The target is a 3-hydroxyacyl-ACP dehydratase from Elusimicrobiaceae: MSLETALKNCFTGRRENRFLYLIPPGFPAFEGHFPGNPLLPAVCQTGLCADALSRQEGKPLEISAVARAKFMRPVLPGAQVQITLTPRPDGKTLCELADPISGQKFSQIIVQVKERV

The starting binder is an antibody Fv: VH: DVQLQESGPSLVKPSQTLSLTCSVTGDSVTSGYWSWIRKFPGNRLEYMGYVYKNGKTYYNPSLKSRISITRDTSKNQYYLDLNSVTTEDTATYYCANDAYGYWGQGTLVTVSA VL: DIVLTQSPATLSVTPGNSVSLSCRASQSISDFLHWYQQKSHESPRLLIKYASERLSGIPSRFRGRGRGTRFRLSINSVETEDFGMYFCQQSDSRLSTFGGGTKLEIK

The predicted pose of the binder on its target:
């Protein structure tokens, strides 16, 4: 199972520009990242952003560039993640990852996307 | 509210080019994906292609080099050109932003001598 | 191309009874499956996107489920306005494809 497919399978729902994910405790990317302190890698967080953008636009997209990323809190096994998408004037997208219940922020990532061929 | 409306001829002769216009209101053709989809007699739907917000296009390989999708951002319109038509191209043609469920009313194009 | 196979081709039902329509994909498409209704002389109407997300204004008697290769659209207590064609569409690939449709008709 590709990482992309595994991330797409974490999707649990959408409300307007907000996209909800559940990261299962057994998610493959926790293996080796890190022993005794499992955290969701940054590449998985950008992968979730690509999935959310693909769902918003209705076509398969992939990340072509990360213009800026700020990581405030780790995403732990079993976490729920809300991704809020905000278009920017420069054509990039601000992706804000947060706990949908507490509102605590995990990360803020500004991305460019391209069509996945 | 987003509205799409197809316009163009209802009758085209074989070997000619079928040309249709989609007029869009309520959203910009520079935002998202703008598609052409056709429905043949017998209810088979075929996705023909799209123009993306950056101006790049994608075409169904089954239509090869016969299809061209273009747009005019000043008129907020996009266009279908289908070359070298045959009677097998007889269908109802829809313009759509199908990701959001926005479809035009459809226009029946008959290819006949 | 991802092939979507809809069954049955025609489904006859008395109003008030419930039905289930099937869509099967030739490969896994996750939950990237959408359901449309199309009545005579109308454009397709999107009912459900992403297998189970009902659009605003769609009656709750319409319900979708499935993931991977097998999907169903249920209509509980069919009403007279529900008769018409139903299509599934996948959006997991760049080339979107449609099923052959199920005609829902009055028995």
């Amino acid at each position: 199972m590709s990482l992309e497919t595994a991330l797409k399978n974490c999707f649990t729902g959408r409300r307007e520009n907000r996209f909800l994910y559940l990261i299962p405790p057994g998610f493959p990317a926790f293996e080796g990242h890190f022993p005794g302190n499992p955290l969701l890698p940054a590449v998985c967080q950008t992968g979730l952003c690509a999935d959310a953008l693909s769902r918003q636009e209705g076509k398969p997209l992939e990340i072509s560039a990360v213009a800026r990323a700020k990581f405030m809190r780790p995403v732990l096994p079993g976490a729920q993640v809300q991704i809020t998408l905000t278009p920017r004037p420069d054509g990039k997208t601000l992706c804000e990852l947060a706990d949908p219940i507490s509102g605590q922020k995990f990360s803020q990532i500004i991305v460019q996307v391209k069509e996945r061929v | 509210d987003v509205q799409l409306q197809e316009s163009g001829p209802s009758l085209v002769k074989p070997s000619q080019t079928l040309s249709l216009t989609c007029s869009v209101t309520g959203d910009s053709v520079t935002s998202g994906y703008w598609s052409w989809i056709r429905k043949f007699p017998g209810n088979r739907l075929e996705y023909m292609g799209y123009v993306y917000k950056n101006g790049k296009t994608y075409y169904n390989p089954s239509l090869k080099s016969r299809i061209s999708i273009t747009r005019d951002t000043s008129k907020n319109q996009y266009y279908l050109d289908l070359n070298s038509v045959t009677t097998e191209d007889t269908a109802t043609y829809y313009c759509a932003n199908d990701a959001y469920g926005y479809w035009g009313q459809g226009t029946l194009v008959t290819v006949s001598a | 191309d991802i092939v979507l196979t809809q069954s049955p081709a025609t489904l006859s039902v008395t109003p008030g009874n419930s039905v289930s329509l099937s869509c099967r994909a030739s490969q896994s498409i996750s939950d990237f499956l959408h359901w449309y209704q199309q009545k005579s002389h109308e454009s397709p109407r999107l009912l459900i996107k992403y297998a189970s997300e009902r659009l605003s204004g769609i009656p709750s008697r319409f319900r979708g489920r499935g993931r991977g290769t097998r999907f169903r659209l249920s209509i509980n207590s069919v009403e007279t306005e529900d008769f018409g064609m139903y299509f599934c569409q996948q959006s997991d690939s760049r080339l979107s494809t449609f099923g052959g449709g199920t005609k829902l008709e009055i028995k």

The site spans helical residues T5, K8, N9, D51 and S54 to E57, strand residues L61 and E115, and loop residues F11, G58 to P60, R116 and V117. Binder residues carry HC or LC for heavy or light chain, and unprefixed residues are the target's. Numbering is sequential along each chain.

All structures and binding outcomes here are computed predictions, not measurements. Each variant is made from, and compared with, the working design, meaning the best so far.

## Variant 1: LC 92, 93 and 96

The substitutions are LC D92->A, S93->F and S96->N. The aspartate forms a salt bridge with K8 and a backbone hydrogen bond to R116, while the serines graze P60 and K59, respectively.

The variant is a far poorer predicted binder, with no reliable pose. Alanine may remove a contact without replacing it, or phenylalanine may crowd P60, but the effects cannot be separated.

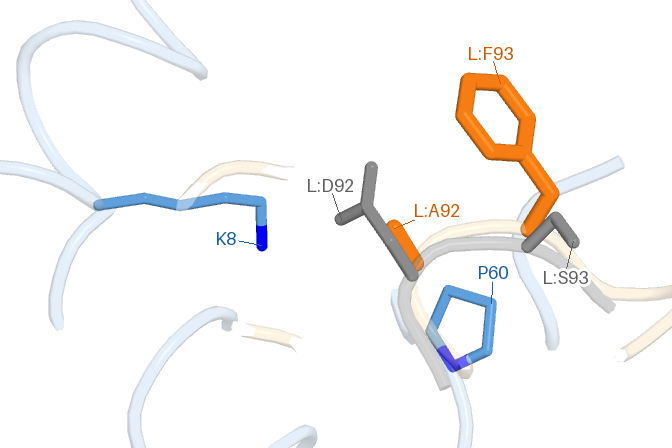
LC D92->A and S93->F near K8 and P60, with old side chains in gray, new ones in orange and target residues in blue. Dashes in these pictures mark polar contacts in a single prediction; the text counts only contacts that most of the models share.

## Variant 2: LC 31 and 32

LC D31->K replaces a salt-bridge partner of R55, and LC F32->Q replaces a ring lying against K8 and R55.

The pair gives a much poorer predicted binder that cannot be confidently placed. A lysine facing R55 probably turns attraction into repulsion, and glutamine lacks the ring's broad packing face. Either could be responsible.

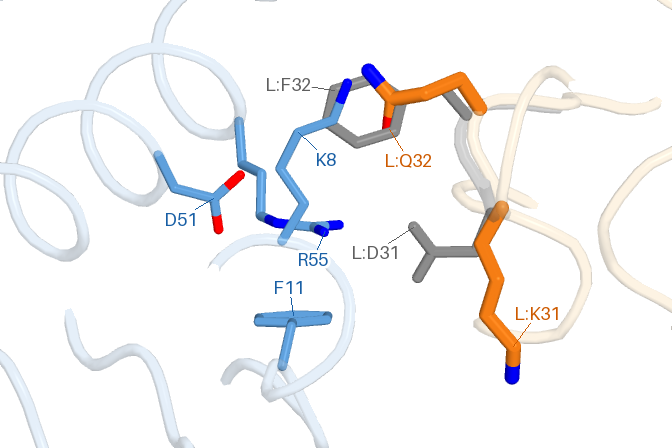
LC F32->Q and D31->K, laid onto the earlier design's pose, with K8, F11, D51 and R55.

## Variant 3: LC 93

LC S93->A removes the hydroxyl from a serine that only brushes P60.

Predicted binding is about the same, and the serine stays. Alanine brushes P60 just as lightly, suggesting that the hydroxyl contributes little.

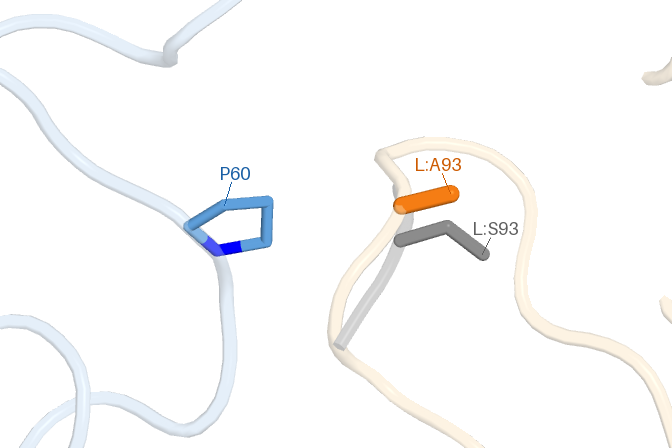
LC S93->A beside P60.

## Variant 4: LC 94

LC R94->L puts a branched hydrocarbon in place of an arginine that forms a salt bridge with E115.

This is a far poorer predicted binder, and its pose is uncertain. Leucine cannot pair with the glutamate and presumably finds nothing to compensate.

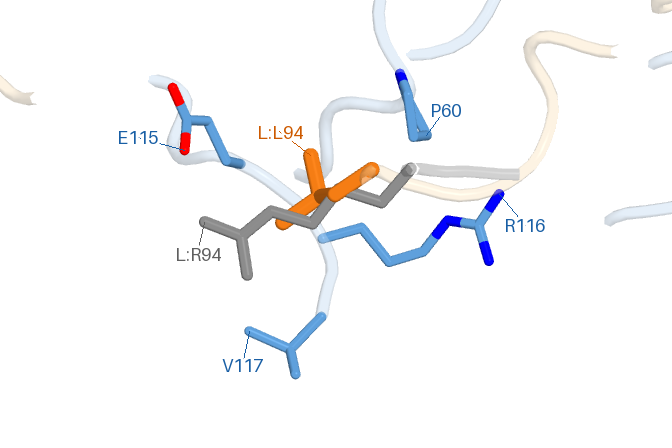
LC R94->L with P60, E115, R116 and V117.

## Variant 5: HC 33, LC 50 and LC 91

This variant combines HC Y33->K with LC Y50->L and S91->K. HC Y33 rests on E57 and K59. LC Y50 lies against R55 and hydrogen-bonds to its backbone, and LC S91 skims G58 and P60.

The result is a much poorer predicted binder without a dependable pose. Losing aromatic packing and adding positive charge near K59 are both plausible causes.

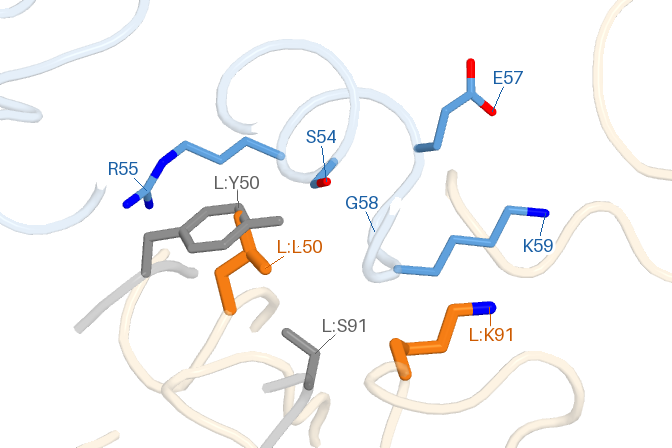
LC Y50->L and S91->K with S54, R55, E57, G58 and K59.

## Variant 6: HC 50

HC Y50->R changes a tyrosine that packs against K59 and E115 and hydrogen-bonds to the latter.

That alone makes a far poorer predicted binder, with no convincing placement. Arginine could in principle pair with E115, but it would also bring positive charge close to K59. A neutral ring with a hydroxyl probably suits these oppositely charged neighbours better.

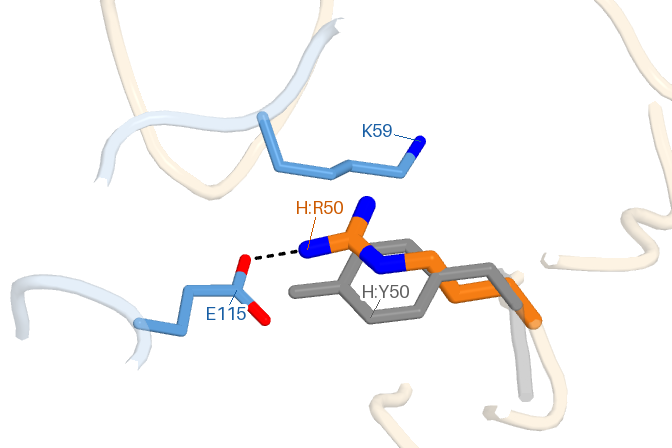
HC Y50->R with K59 and E115.

## Variant 7: HC 52

HC Y52->N shortens a residue whose ring rests against E115.

The variant is a better predicted binder and becomes the working design. The asparagine hydrogen-bonds to E115, and a compact amide donor likely serves this carboxylate better than ring contact does.

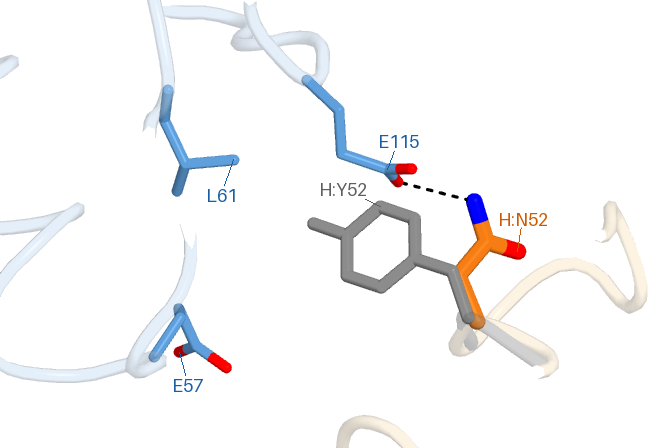
HC Y52->N with E57, L61 and E115.

## Variant 8: HC 99 and LC 91

HC A99->H and LC S91->I enlarge two small residues. The alanine has marginal contact with E57 and G58, and the serine with G58 and P60.

Together they give a better predicted binder, and both are carried forward. HC H99 packs against E57 and G58 and hydrogen-bonds to the Q56 backbone, while HC Y100 loses its bond to that backbone. An unfavorable approach of LC K49 to R14 also disappears. LC I91 only grazes P60, so histidine looks the likelier contributor, though it is not tested alone.

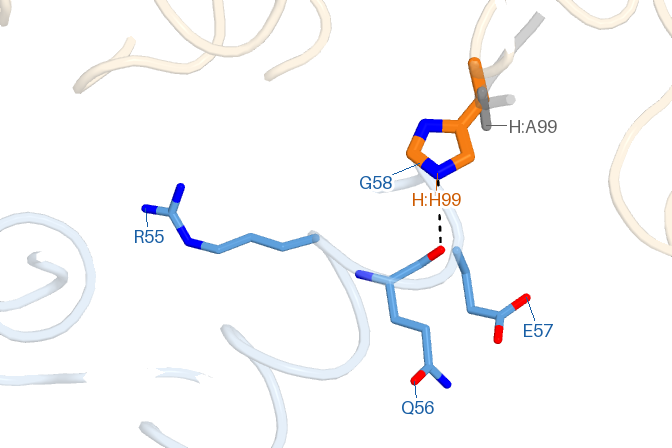
HC A99->H with R55, Q56, E57 and G58.

## Variant 9: HC 98, LC 91 and LC 93

HC D98->E lengthens an acid that scarcely reaches K59. It comes with LC I91->S, a reversion, and LC S93->T, both at positions that lightly touch P60.

This is a better predicted binder, and the working design takes all three substitutions. HC E98 forms a salt bridge with K59, while LC S91 and T93 make only glancing contacts. Glutamate's extra methylene plausibly supplies the missing reach, although the gain belongs to the set.

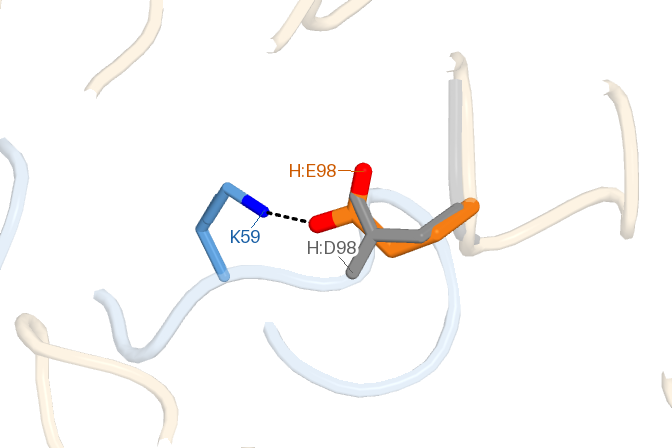
HC D98->E beside K59.

## Variant 10: LC 92

LC D92->W replaces an aspartate that now forms salt bridges with K8 and R116, along with its backbone hydrogen bond to R116.

The variant is a comparable predicted binder and is not adopted. Tryptophan keeps the backbone bond and packs against T5 and K8. LC S30 gains a hydrogen bond to N9 and LC R94 settles against P60, though LC K49 approaches R14 again. The new contacts appear to offset the lost charge pairing.

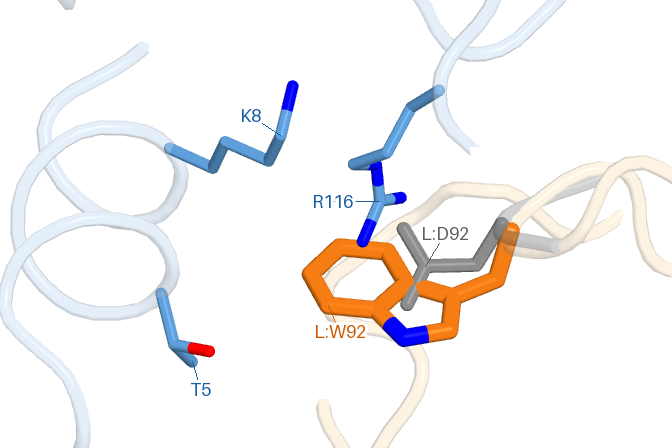
LC D92->W with T5, K8 and R116.

## Variant 11: HC 50, HC 99 and LC 32

The substitutions are HC Y50->K, HC H99->F and LC F32->L. The tyrosine contacts K59 and E115, the histidine bonds to the Q56 backbone and covers E57 and G58, and the phenylalanine lies against K8 and R55.

A far poorer predicted binder results, with no trustworthy pose. Positive charge at HC 50 echoes variant 6, but the loss of histidine's hydrogen-bonding ability or of the LC 32 ring may also matter.

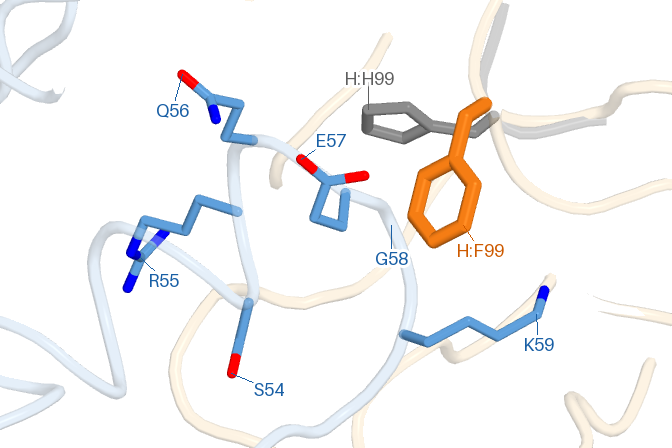
HC H99->F, laid onto the earlier design's pose, with target residues S54 to K59.

## Variant 12: HC 33

HC Y33->M replaces a tyrosine that, in the working design, packs against K59 and E115 and hydrogen-bonds to E115.

Methionine makes a poorer predicted binder. It retains only the K59 contact, and HC Y50 and LC R94 also lose hold of E115. HC Y58 picks up that glutamate, apparently without making up the difference. The tyrosine may help organize its neighbours around E115.

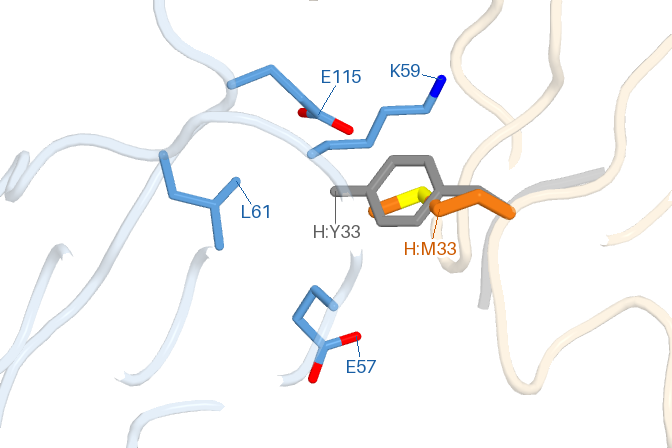
HC Y33->M with E57, K59, L61 and E115.

## Variant 13: LC 31

LC D31->E keeps the charge of the aspartate paired with R55 and adds a methylene.

The variant is a poorer predicted binder. The salt bridge persists, so the contacts do not explain the loss. Where aspartate already reaches, a longer side chain may only add strain or flexibility.

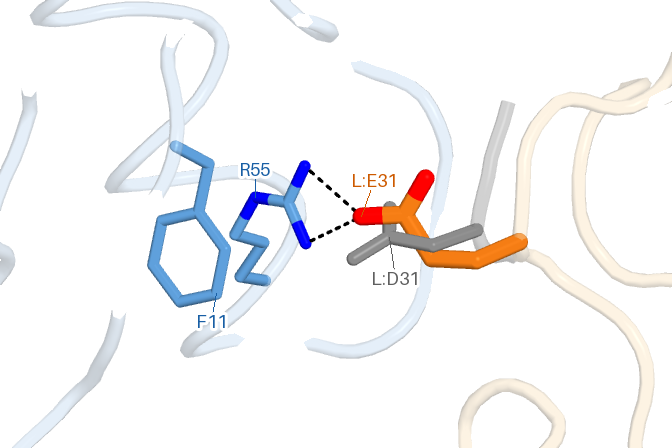
LC D31->E with F11 and R55.

## Variant 14: LC 28 and 30

LC S28->T and S30->K alter a serine that grazes T5 and another that rests against K8.

These yield a much poorer predicted binder. Threonine makes no persistent contact, and lysine packs against T5 and K8. LC D92 loses its salt bridge with K8, and LC R67 its contact with N9. A new positive charge beside K8 may unsettle this edge, though the threonine's share is unknown.

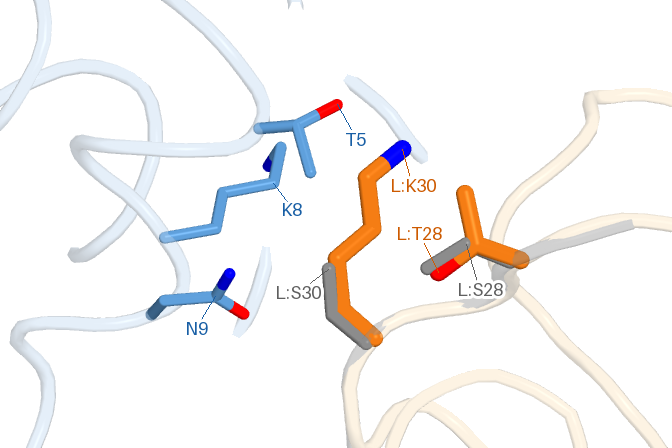
LC S30->K and S28->T with T5, K8 and N9.

## Variant 15: HC 99 and LC 32

HC H99->Q changes the residue that bonds to the Q56 backbone and covers E57 and G58. LC F32->D changes the ring against K8 and R55.

The combination is a far poorer predicted binder. Glutamine keeps the backbone bond but packs against Q56 and E57, leaving G58. Aspartate gains a salt bridge with K8 but gives up the packing, and the LC Y50 hydrogen bond shifts from the backbone of R55 to that of S54. The new charge pair apparently cannot make up for what the rings supplied.

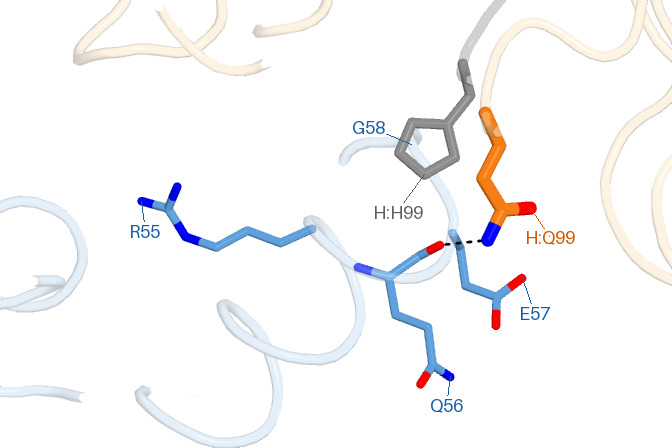
HC H99->Q with R55, Q56, E57 and G58.

## Variant 16: HC 53, LC 32 and LC 50

HC K53->L removes a salt-bridge partner of E57. LC F32->V shrinks the residue against K8 and R55, and LC Y50->F takes the hydroxyl from a tyrosine bonded to the R55 backbone.

This too is a much poorer predicted binder. Neither leucine nor valine keeps a steady contact, and LC F50 packs against R55 without the hydrogen bond. Each substitution gives something up, so the cost is probably shared.

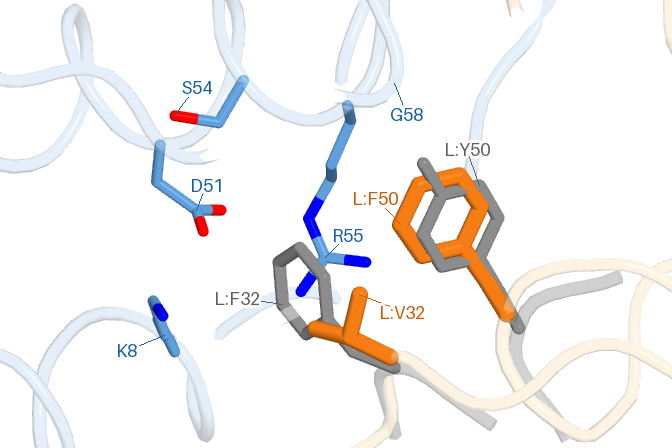
LC Y50->F and F32->V with K8, D51, S54, R55 and G58.

## Variant 17: LC 94

LC R94->W exchanges the arginine paired with E115 for a large aromatic residue.

Predicted binding is essentially unchanged, and arginine is retained. Tryptophan packs against P60 and V117 and makes a backbone hydrogen bond to K59. HC N52 and Y58 gain contacts with E115, while HC Y33 loses its hydrogen bond there and LC D92 its salt bridge with R116. The broad indole seems to compensate in a way that leucine in variant 4 does not.

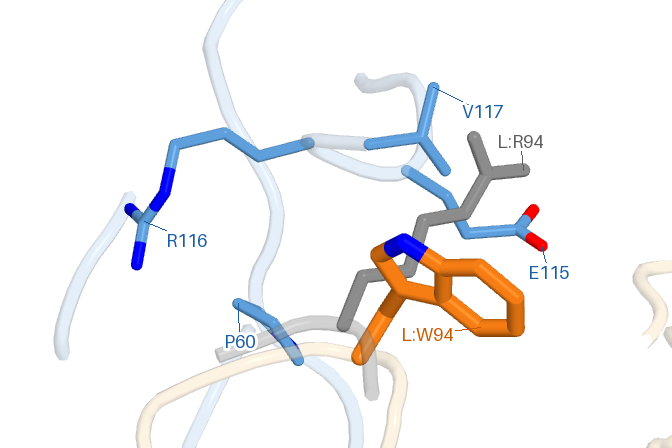
LC R94->W with P60, E115, R116 and V117.

## Variant 18: LC 94

LC R94->D reverses the charge of the same E115 partner.

The outcome is a poorer predicted binder. Aspartate touches only V117, HC Y50 loses its contacts with E115, and HC K53 loses its salt bridge with E57. A short acid probably offers neither arginine's charge match nor tryptophan's surface. The contacts do not explain why leucine costs more, though it is tested in an earlier design.

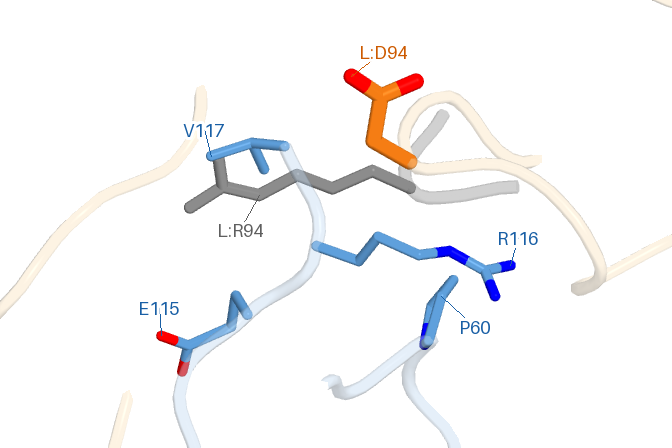
LC R94->D with P60, E115, R116 and V117.

## What the target wants

The best design overall is variant 9, a far better predicted binder than the start, with a confidently modelled interface. It carries HC Y52->N, D98->E and A99->H, and LC S93->T.

Its sequence is: VH: DVQLQESGPSLVKPSQTLSLTCSVTGDSVTSGYWSWIRKFPGNRLEYMGYVNKNGKTYYNPSLKSRISITRDTSKNQYYLDLNSVTTEDTATYYCANEHYGYWGQGTLVTVSA VL: DIVLTQSPATLSVTPGNSVSLSCRASQSISDFLHWYQQKSHESPRLLIKYASERLSGIPSRFRGRGRGTRFRLSINSVETEDFGMYFCQQSDTRLSTFGGGTKLEIK

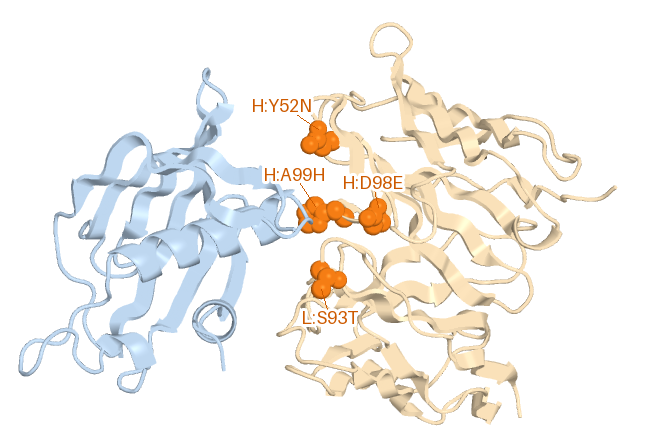
The whole final complex, with the target in pale blue, the binder in pale orange and side chains that differ from the start as orange spheres.

Around K59 and E115, the predictions favor tyrosines at HC 33 and 50, which both pack and hydrogen-bond, and a small amide at HC 52. The best design also holds K59 with HC Y47 and a glutamate long enough to reach from HC 98. Along Q56 to G58, it uses a hydrogen-bonding ring at HC 99, with lysine at HC 53 pairing with E57.

Around K8 and R55, the predictions favor the short acid at LC 31 and keeping LC F32 and Y50, although those rings are only ever changed alongside other residues. LC 92 accepts aspartate or tryptophan, and LC 94 arginine or tryptophan, so broad packing can apparently stand in for charge pairing there. Small residues suffice at LC 91 and 93.

The predictions argue against adding positive charge near K8, R55 or K59, lengthening LC D31, placing leucine or aspartate at LC 94, and stripping the rings from HC 33, HC 50 or LC 32.